# Mutations in a nanobody directed at the Dictyostelium protein DDB_G0287875

The surface covered by this nanobody was built mainly from β-strands, with a few adjoining loop residues, and belonged to the PH domain-containing protein DDB_G0287875 of Dictyostelium discoideum. All structures and outcomes described here were predicted by a model, and none was measured in an experiment.

Target sequence: SKGKSGWLLRKRPGRYDKLYSVSKADKYLRLYENEDTDNDPLYELSLENSIIELKQDLHLQLTLGNSERYIFTHESESEIVSWAQELQATMN

Starting nanobody (VHH) sequence: AVQLQASGGGFVQPGGSLRLSCAASGFTFSSSQMGWFRQAPGKEREFVSSFDQTGRDIDYADSVKGRFTISRDNSKNTVYLQMNSLRAEDTATYYCARYEWRDDAFDIWGQGTQVTVSS

Backbone model:
Amino acid sequence: SKGKSGWLLRKRPGRYDKLYSVSKADKYLRLYENEDTDNDPLYELSLENSIIELKQDLHLQLTLGNSERYIFTHESESEIVSWAQELQATMN
Amino acid sequence: AVQLQASGGGFVQPGGSLRLSCAASGFTFSSSQMGWFRQAPGKEREFVSSFDQTGRDIDYADSVKGRFTISRDNSKNTVYLQMNSLRAEDTATYYCARYEWRDDAFDIWGQGTQVTVSS
Repeated sequence: SKGKSGWLLRKRPGRYDKLYSVSKADKYLRLYENEDTDNDPLYELSLENSIIELKQDLHLQLTLGNSERYIFTHESESEIVSWAQELQATMN
Repeated sequence: AVQLQASGGGFVQPGGSLRLSCAASGFTFSSSQMGWFRQAPGKEREFVSSFDQTGRDIDYADSVKGRFTISRDNSKNTVYLQMNSLRAEDTATYYCARYEWRDDAFDIWGQGTQVTVSS
């Protein structure tokens, strides 16, 4: 996989947080406050032993090996589908 | 069936401590955000604390910060509320609940456990 970067909406109780998301071949999904990826990410999520599920409501559910669960979406249907495909390819 | 069973309530003097437990069954506990709420007679149910599945987002109501501690044991499918320095205003029925992101709401509620703080 070539990797992917772009904005995702992370579901929180009562809101969505907009996070600049970066996936690379090292099997990490990094979530940044903004597009300046020279700064430290807010989250570094290991995709090792993770499960990725695209739900009917166009929410991407990522469950990490340590049981942490993250819920993402996007305004564009094609974009959230592309993210699901990219993350699955990265784990393979 | 999805069930939550809260326990550990009782009578305690002001300044005392209690530890509440909430045992869960029928769903994937380790991936679920859980919370504690309370309701005194004649009042609306109010938020006390929540603990998301990441362990990074723990919230407390201002009225309990520094006195209450939420925790979880995934091996026992149980969430806890350690209540220290109890006050009369903490008297209430305490409920645990599970958050459902699709509804943006706590959708499963346990039966409450009574906490009474009185001298």

Residues were numbered sequentially along each chain, without an antibody numbering scheme. Each round mutated the current lead, initially the starting design, and was judged against it.

1. T54W replaced a threonine in CDR2 with tryptophan. The starting design had no reliable placement on the target, so Thr54 had no assignable partners. The variant ranked worse and was set aside. Its placement was also uncertain, which left no contacts to explain the result.

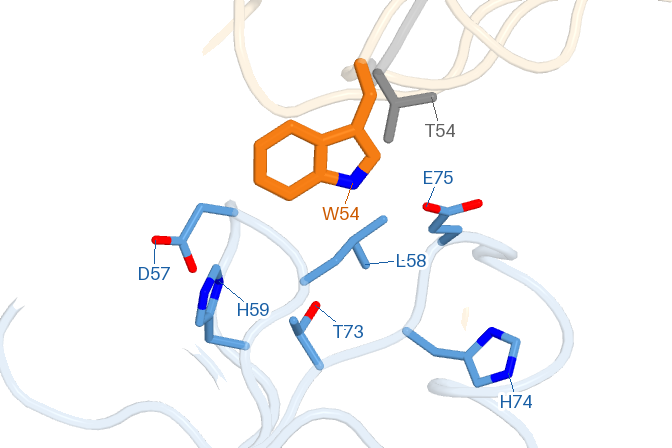
T54W is shown near target Leu58, His59, His74 and Glu75, with the old binder laid onto the new pose, the old side chain gray, the new one orange and target residues blue. Here and below, any dashes link polar atoms that lie close in one sampled model; the description keeps to bonds found in a majority of the models.

2. S31W/D57Y put aromatic side chains into CDR1 and CDR2, replacing a serine and an aspartate whose contacts were likewise unknown. Computed binding went down, and the starting design remained the current lead. The model again failed to settle on a binding mode, and the loss could not be assigned to either mutation alone.

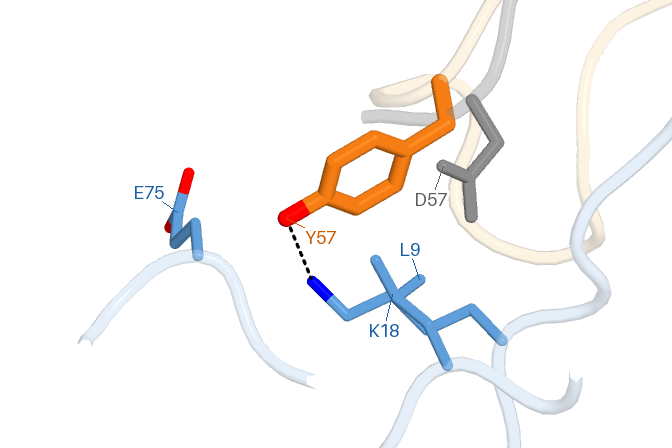
D57Y is shown with target Leu9, Lys18 and Glu75, the old binder being overlaid on the new pose.

3. Q53S/T54S shortened neighboring CDR2 residues, neither with a defined partner, to serine. The result was a large predicted gain, and the double mutant became the current lead. The nanobody now took up a credible pose, in which its Ser53 hydrogen-bonded to the backbone of target Arg69 and its Ser54 grazed target Glu68 and Tyr70. Smaller side chains may have let the loop approach this strand, although their separate contributions were not resolved.

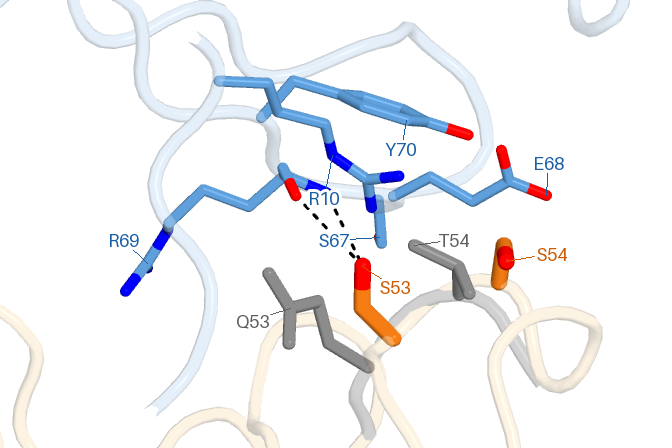
Q53S/T54S is shown with target Arg10 and the stretch from Ser67 to Tyr70.

4. R102D reversed the charge of a CDR3 arginine that lay close to the similarly charged target Lys55. The modelled interaction became far weaker, and Arg102 was retained. The variant could no longer be placed with confidence. The contacts did not explain this, since charge alone would have favored an aspartate beside a lysine.

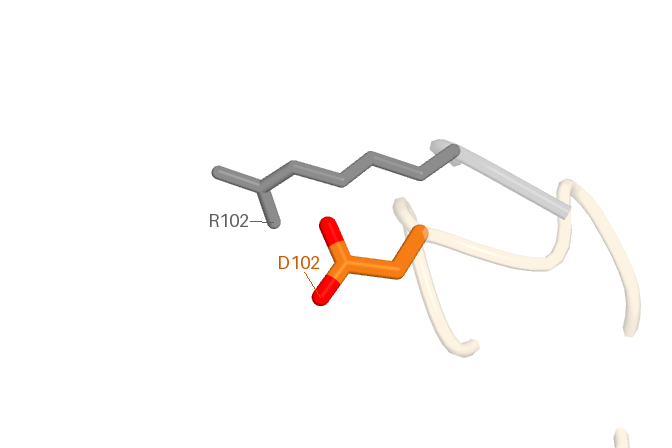
R102D is shown with the old binder superimposed on the new pose.

5. S50R introduced a long, basic side chain at a CDR2 position where serine made no consistent contact with the target. It was computed to be strongly unfavorable and was not kept. No dependable pose remained. A plausible reason was that the arginine brought bulk and positive charge toward target Arg12.

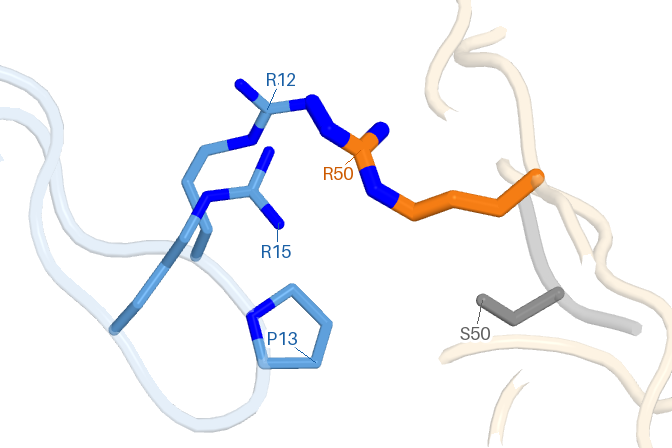
S50R is shown with target Arg12, Pro13 and Arg15.

6. S50D gave the same unengaged serine position a short, acidic side chain. Computed binding went up sharply, and the mutation joined Q53S/T54S in the current lead. Asp50 formed a salt bridge with target Arg12. In CDR1, Gln33 gained hydrogen bonds to target Arg12 and the backbone of target Lys11, and Ser31 gained a backbone-to-backbone hydrogen bond with target Ser67. Binder Asp57 lost its hydrogen bond to target Tyr43. The opposite outcomes for arginine and aspartate suggested that position 50 was governed by charge complementarity with target Arg12.

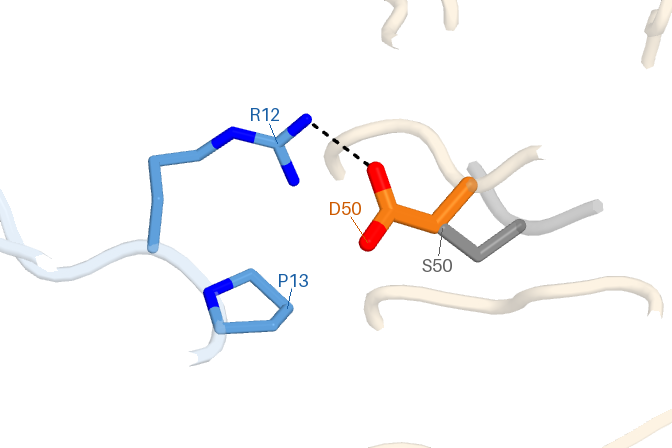
S50D is shown beside target Arg12 and Pro13.

7. F51K/Y99V removed aromatic rings from CDR2 and CDR3. Phe51 had only brushed target Arg12, whereas Tyr99 had rested against target Arg12 and Pro13. The variant ranked far worse, leaving the current lead unchanged, and its position on the target was uncertain. Valine probably could not cover the arginine and proline as a broad tyrosine ring did, but Lys51 also added positive charge near a basic patch, and either could have been responsible.

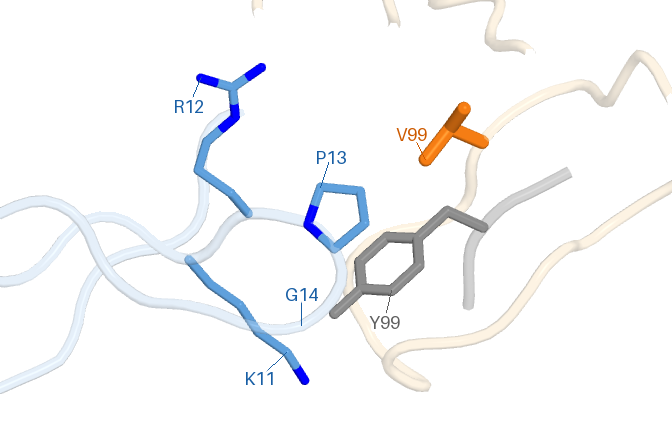
Y99V is shown with target Lys11, Arg12, Pro13 and Gly14.

8. W101F exchanged one aromatic residue for another in CDR3, where the tryptophan had lain against target Lys55, His59 and Ile71. A large predicted loss followed, and Trp101 stayed. The variant had no well-defined binding mode. Phenylalanine offers less surface than tryptophan and lacks its ring NH, so it may have been unable to span this partly polar, partly nonpolar patch.

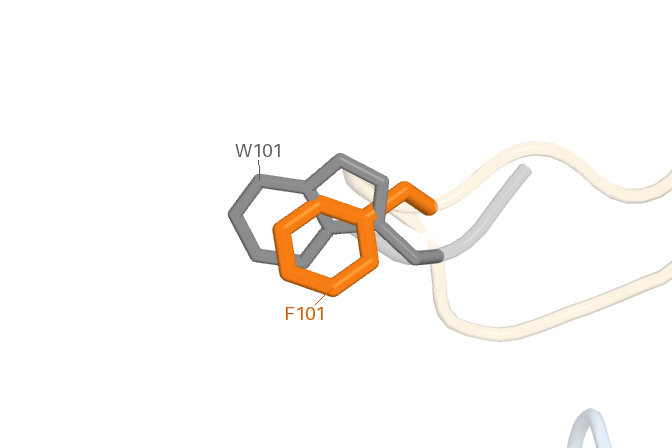
W101F is shown with the old binder laid over the new pose.

9. S53K/D57E lengthened two CDR2 side chains. Ser53 had sat against target Glu68 and hydrogen-bonded to the backbone of target Arg69. Binder Asp57 had formed salt bridges with target Arg10 and Arg12, also meeting the latter through packing and a backbone hydrogen bond, while lying near the like-charged target Asp17. Computed binding fell steeply, and both mutations were dropped. No trustworthy pose was obtained. Lysine may have crowded the target strand, or glutamate may have carried its charge out of position, but the pair did not distinguish these explanations.

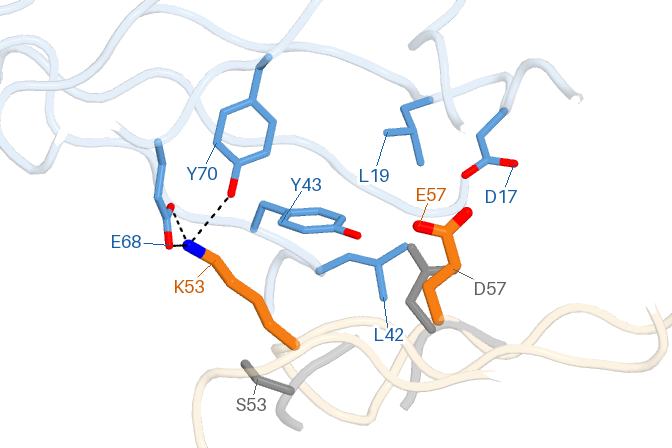
S53K/D57E is shown with target Asp17, Leu42, Tyr43, Glu68 and Tyr70, the old binder being overlaid on the new pose.

10. D104N neutralized a CDR3 aspartate with little change in shape. Asp104 had lain against target Lys11, formed a salt bridge with it and hydrogen-bonded to the backbone of target Gly14. The mutation was computed to be highly unfavorable and was not carried forward. The model could not place the variant reliably. Because asparagine is so similar in size, the negative charge was probably what mattered.

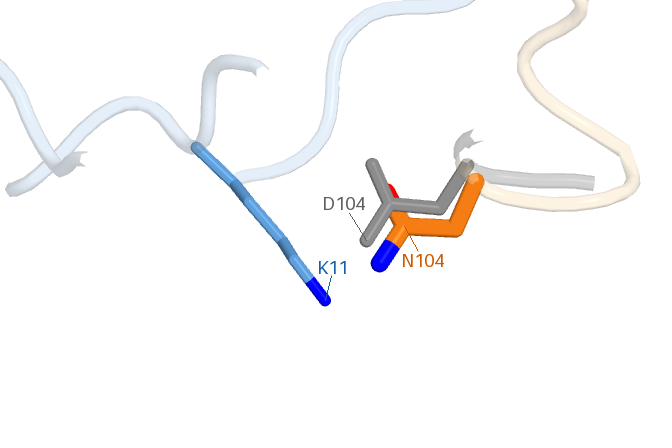
D104N is shown with target Lys11, after superposition of the old binder on the new pose.

11. F51V/S54L altered two CDR2 residues with only marginal contacts, Phe51 to target Arg12 and Ser54 to target Tyr43, Glu68 and Tyr70. The modelled interaction got much weaker, and the current lead stood. Val51 still skimmed Arg12, Leu54 pressed against the residues that serine had grazed, and binder Arg56 gained a hydrogen bond to the backbone of target Leu42. However, hydrogen bonds were lost between binder Ser31 and target Ser67 and between binder Asp52 and target Tyr43, as was the packing of binder Ser53 against target Glu68. Leucine may have made its contacts by displacing its neighbors, although an effect of Val51 could not be excluded.

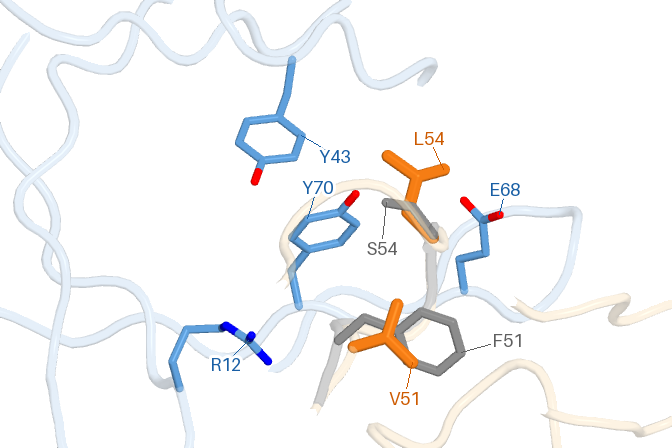
F51V/S54L is shown with target Arg12, Tyr43, Glu68 and Tyr70.

12. S32Y/F51I changed a CDR1 serine with no persistent target contact and the CDR2 phenylalanine that lightly touched target Arg12. The variant ranked slightly better and became the current lead. Tyr32 just reached target Arg69, and Ile51 kept a glancing contact with Arg12. Such faint contacts did not explain the small gain, and neither mutation could be credited individually.

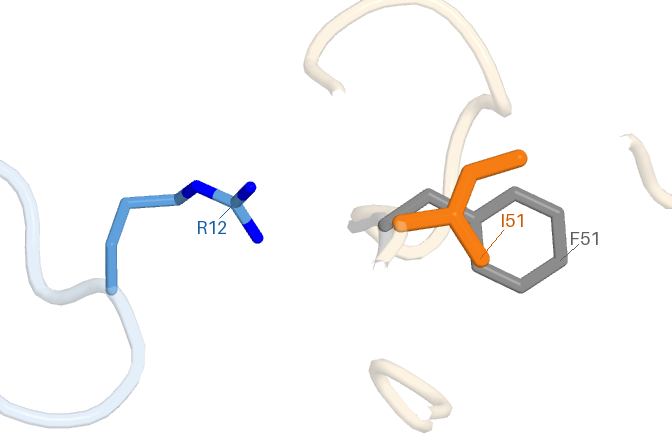
F51I is shown next to target Arg12.

13. D57Y, earlier paired with S31W, was now made alone. In the current lead, binder Asp57 engaged target Arg12 through a salt bridge, packing and a backbone hydrogen bond, and remained near target Asp17. The outcome was a predicted loss, so the aspartate was kept. Tyr57 preserved the backbone hydrogen bond, lay against target Leu42 and Tyr43 and hydrogen-bonded to the Leu42 backbone, but gave up the salt bridge. Binder Ser30 traded its packing against target Ser67 for a hydrogen bond to the backbone of target Asn66. Binder Ser31 lost its backbone pairing with Ser67, binder Asp52 no longer packed against target Arg10, and binder Arg102 came near the like-charged target Arg69. The new aromatic contacts apparently did not repay the lost charge pair and these rearrangements.

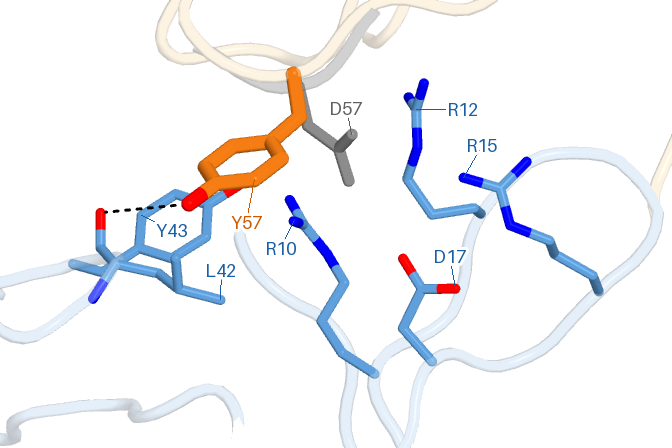
D57Y is shown with target Arg10, Arg12, Arg15, Asp17, Leu42 and Tyr43.

14. S31E/D52W placed an acid in CDR1 and a large aromatic residue in CDR2. Ser31 had hydrogen-bonded to the backbone of target Ser67 and leaned on target Arg69. Asp52 had rested against target Arg10 and Arg12, with a salt bridge to Arg10 and a hydrogen bond to target Tyr43. The variant ranked far worse and was discarded. Its pose was too uncertain to interpret. Either mutation could have disrupted a close polar fit by introducing a larger side chain.

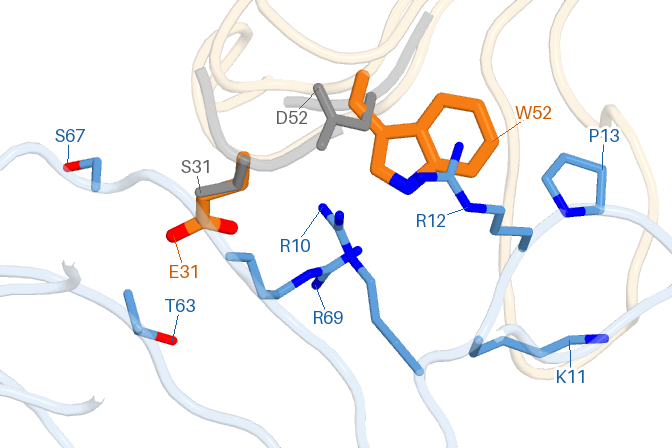
S31E/D52W is shown with target residues including Arg10, Arg12, Ser67 and Arg69.

The best design overall came from round 12 and carried S32Y/S50D/F51I/Q53S/T54S. It ranked far better than the starting design, and its interface was predicted with confidence.

Final nanobody sequence: AVQLQASGGGFVQPGGSLRLSCAASGFTFSSYQMGWFRQAPGKEREFVSDIDSSGRDIDYADSVKGRFTISRDNSKNTVYLQMNSLRAEDTATYYCARYEWRDDAFDIWGQGTQVTVSS

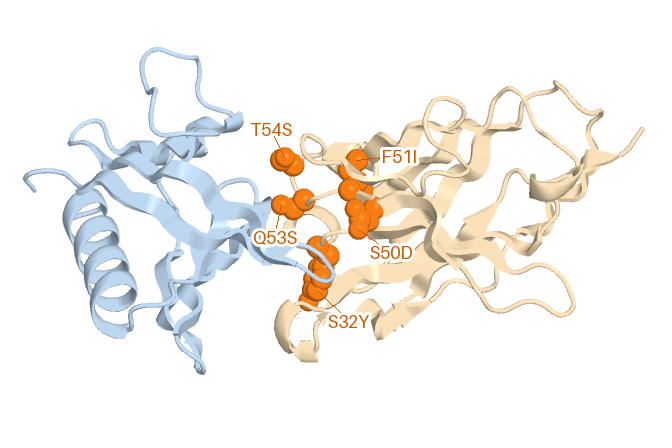
The whole final complex is shown with the target pale blue, the binder pale orange and the side chains that differ from the start as orange spheres.

Taken together, the predictions favored short acidic side chains facing the target's basic stretch of Arg10, Lys11, Arg12 and Arg15. Binder Asp50, Asp57 and Asp59 converged on target Arg12, with Asp59 also reaching Arg15, while binder Asp52 paired with Arg10 and binder Asp104 with Lys11. Single mutations supported aspartate at positions 50, 57 and 104. Asp52 was changed only in a pair, and Asp59 was never varied.

Along target Ser67 to Tyr70, the predictions favored small polar residues, namely serine at binder positions 31, 53 and 54, although most of that evidence came from paired mutations. In CDR3 they favored broad aromatic rings: Trp101 against target Lys55, His59 and Ile71, with a hydrogen bond to target Gln61, and, less certainly, Tyr99 over target Arg12 and Pro13. They argued against a positive charge at binder position 50, bulky residues at 53 or 54, a smaller ring at 101 and the removal of acids that formed salt bridges. The preference for acids was specific to position, since aspartate in place of binder Arg102 gave a large predicted loss even beside a target lysine.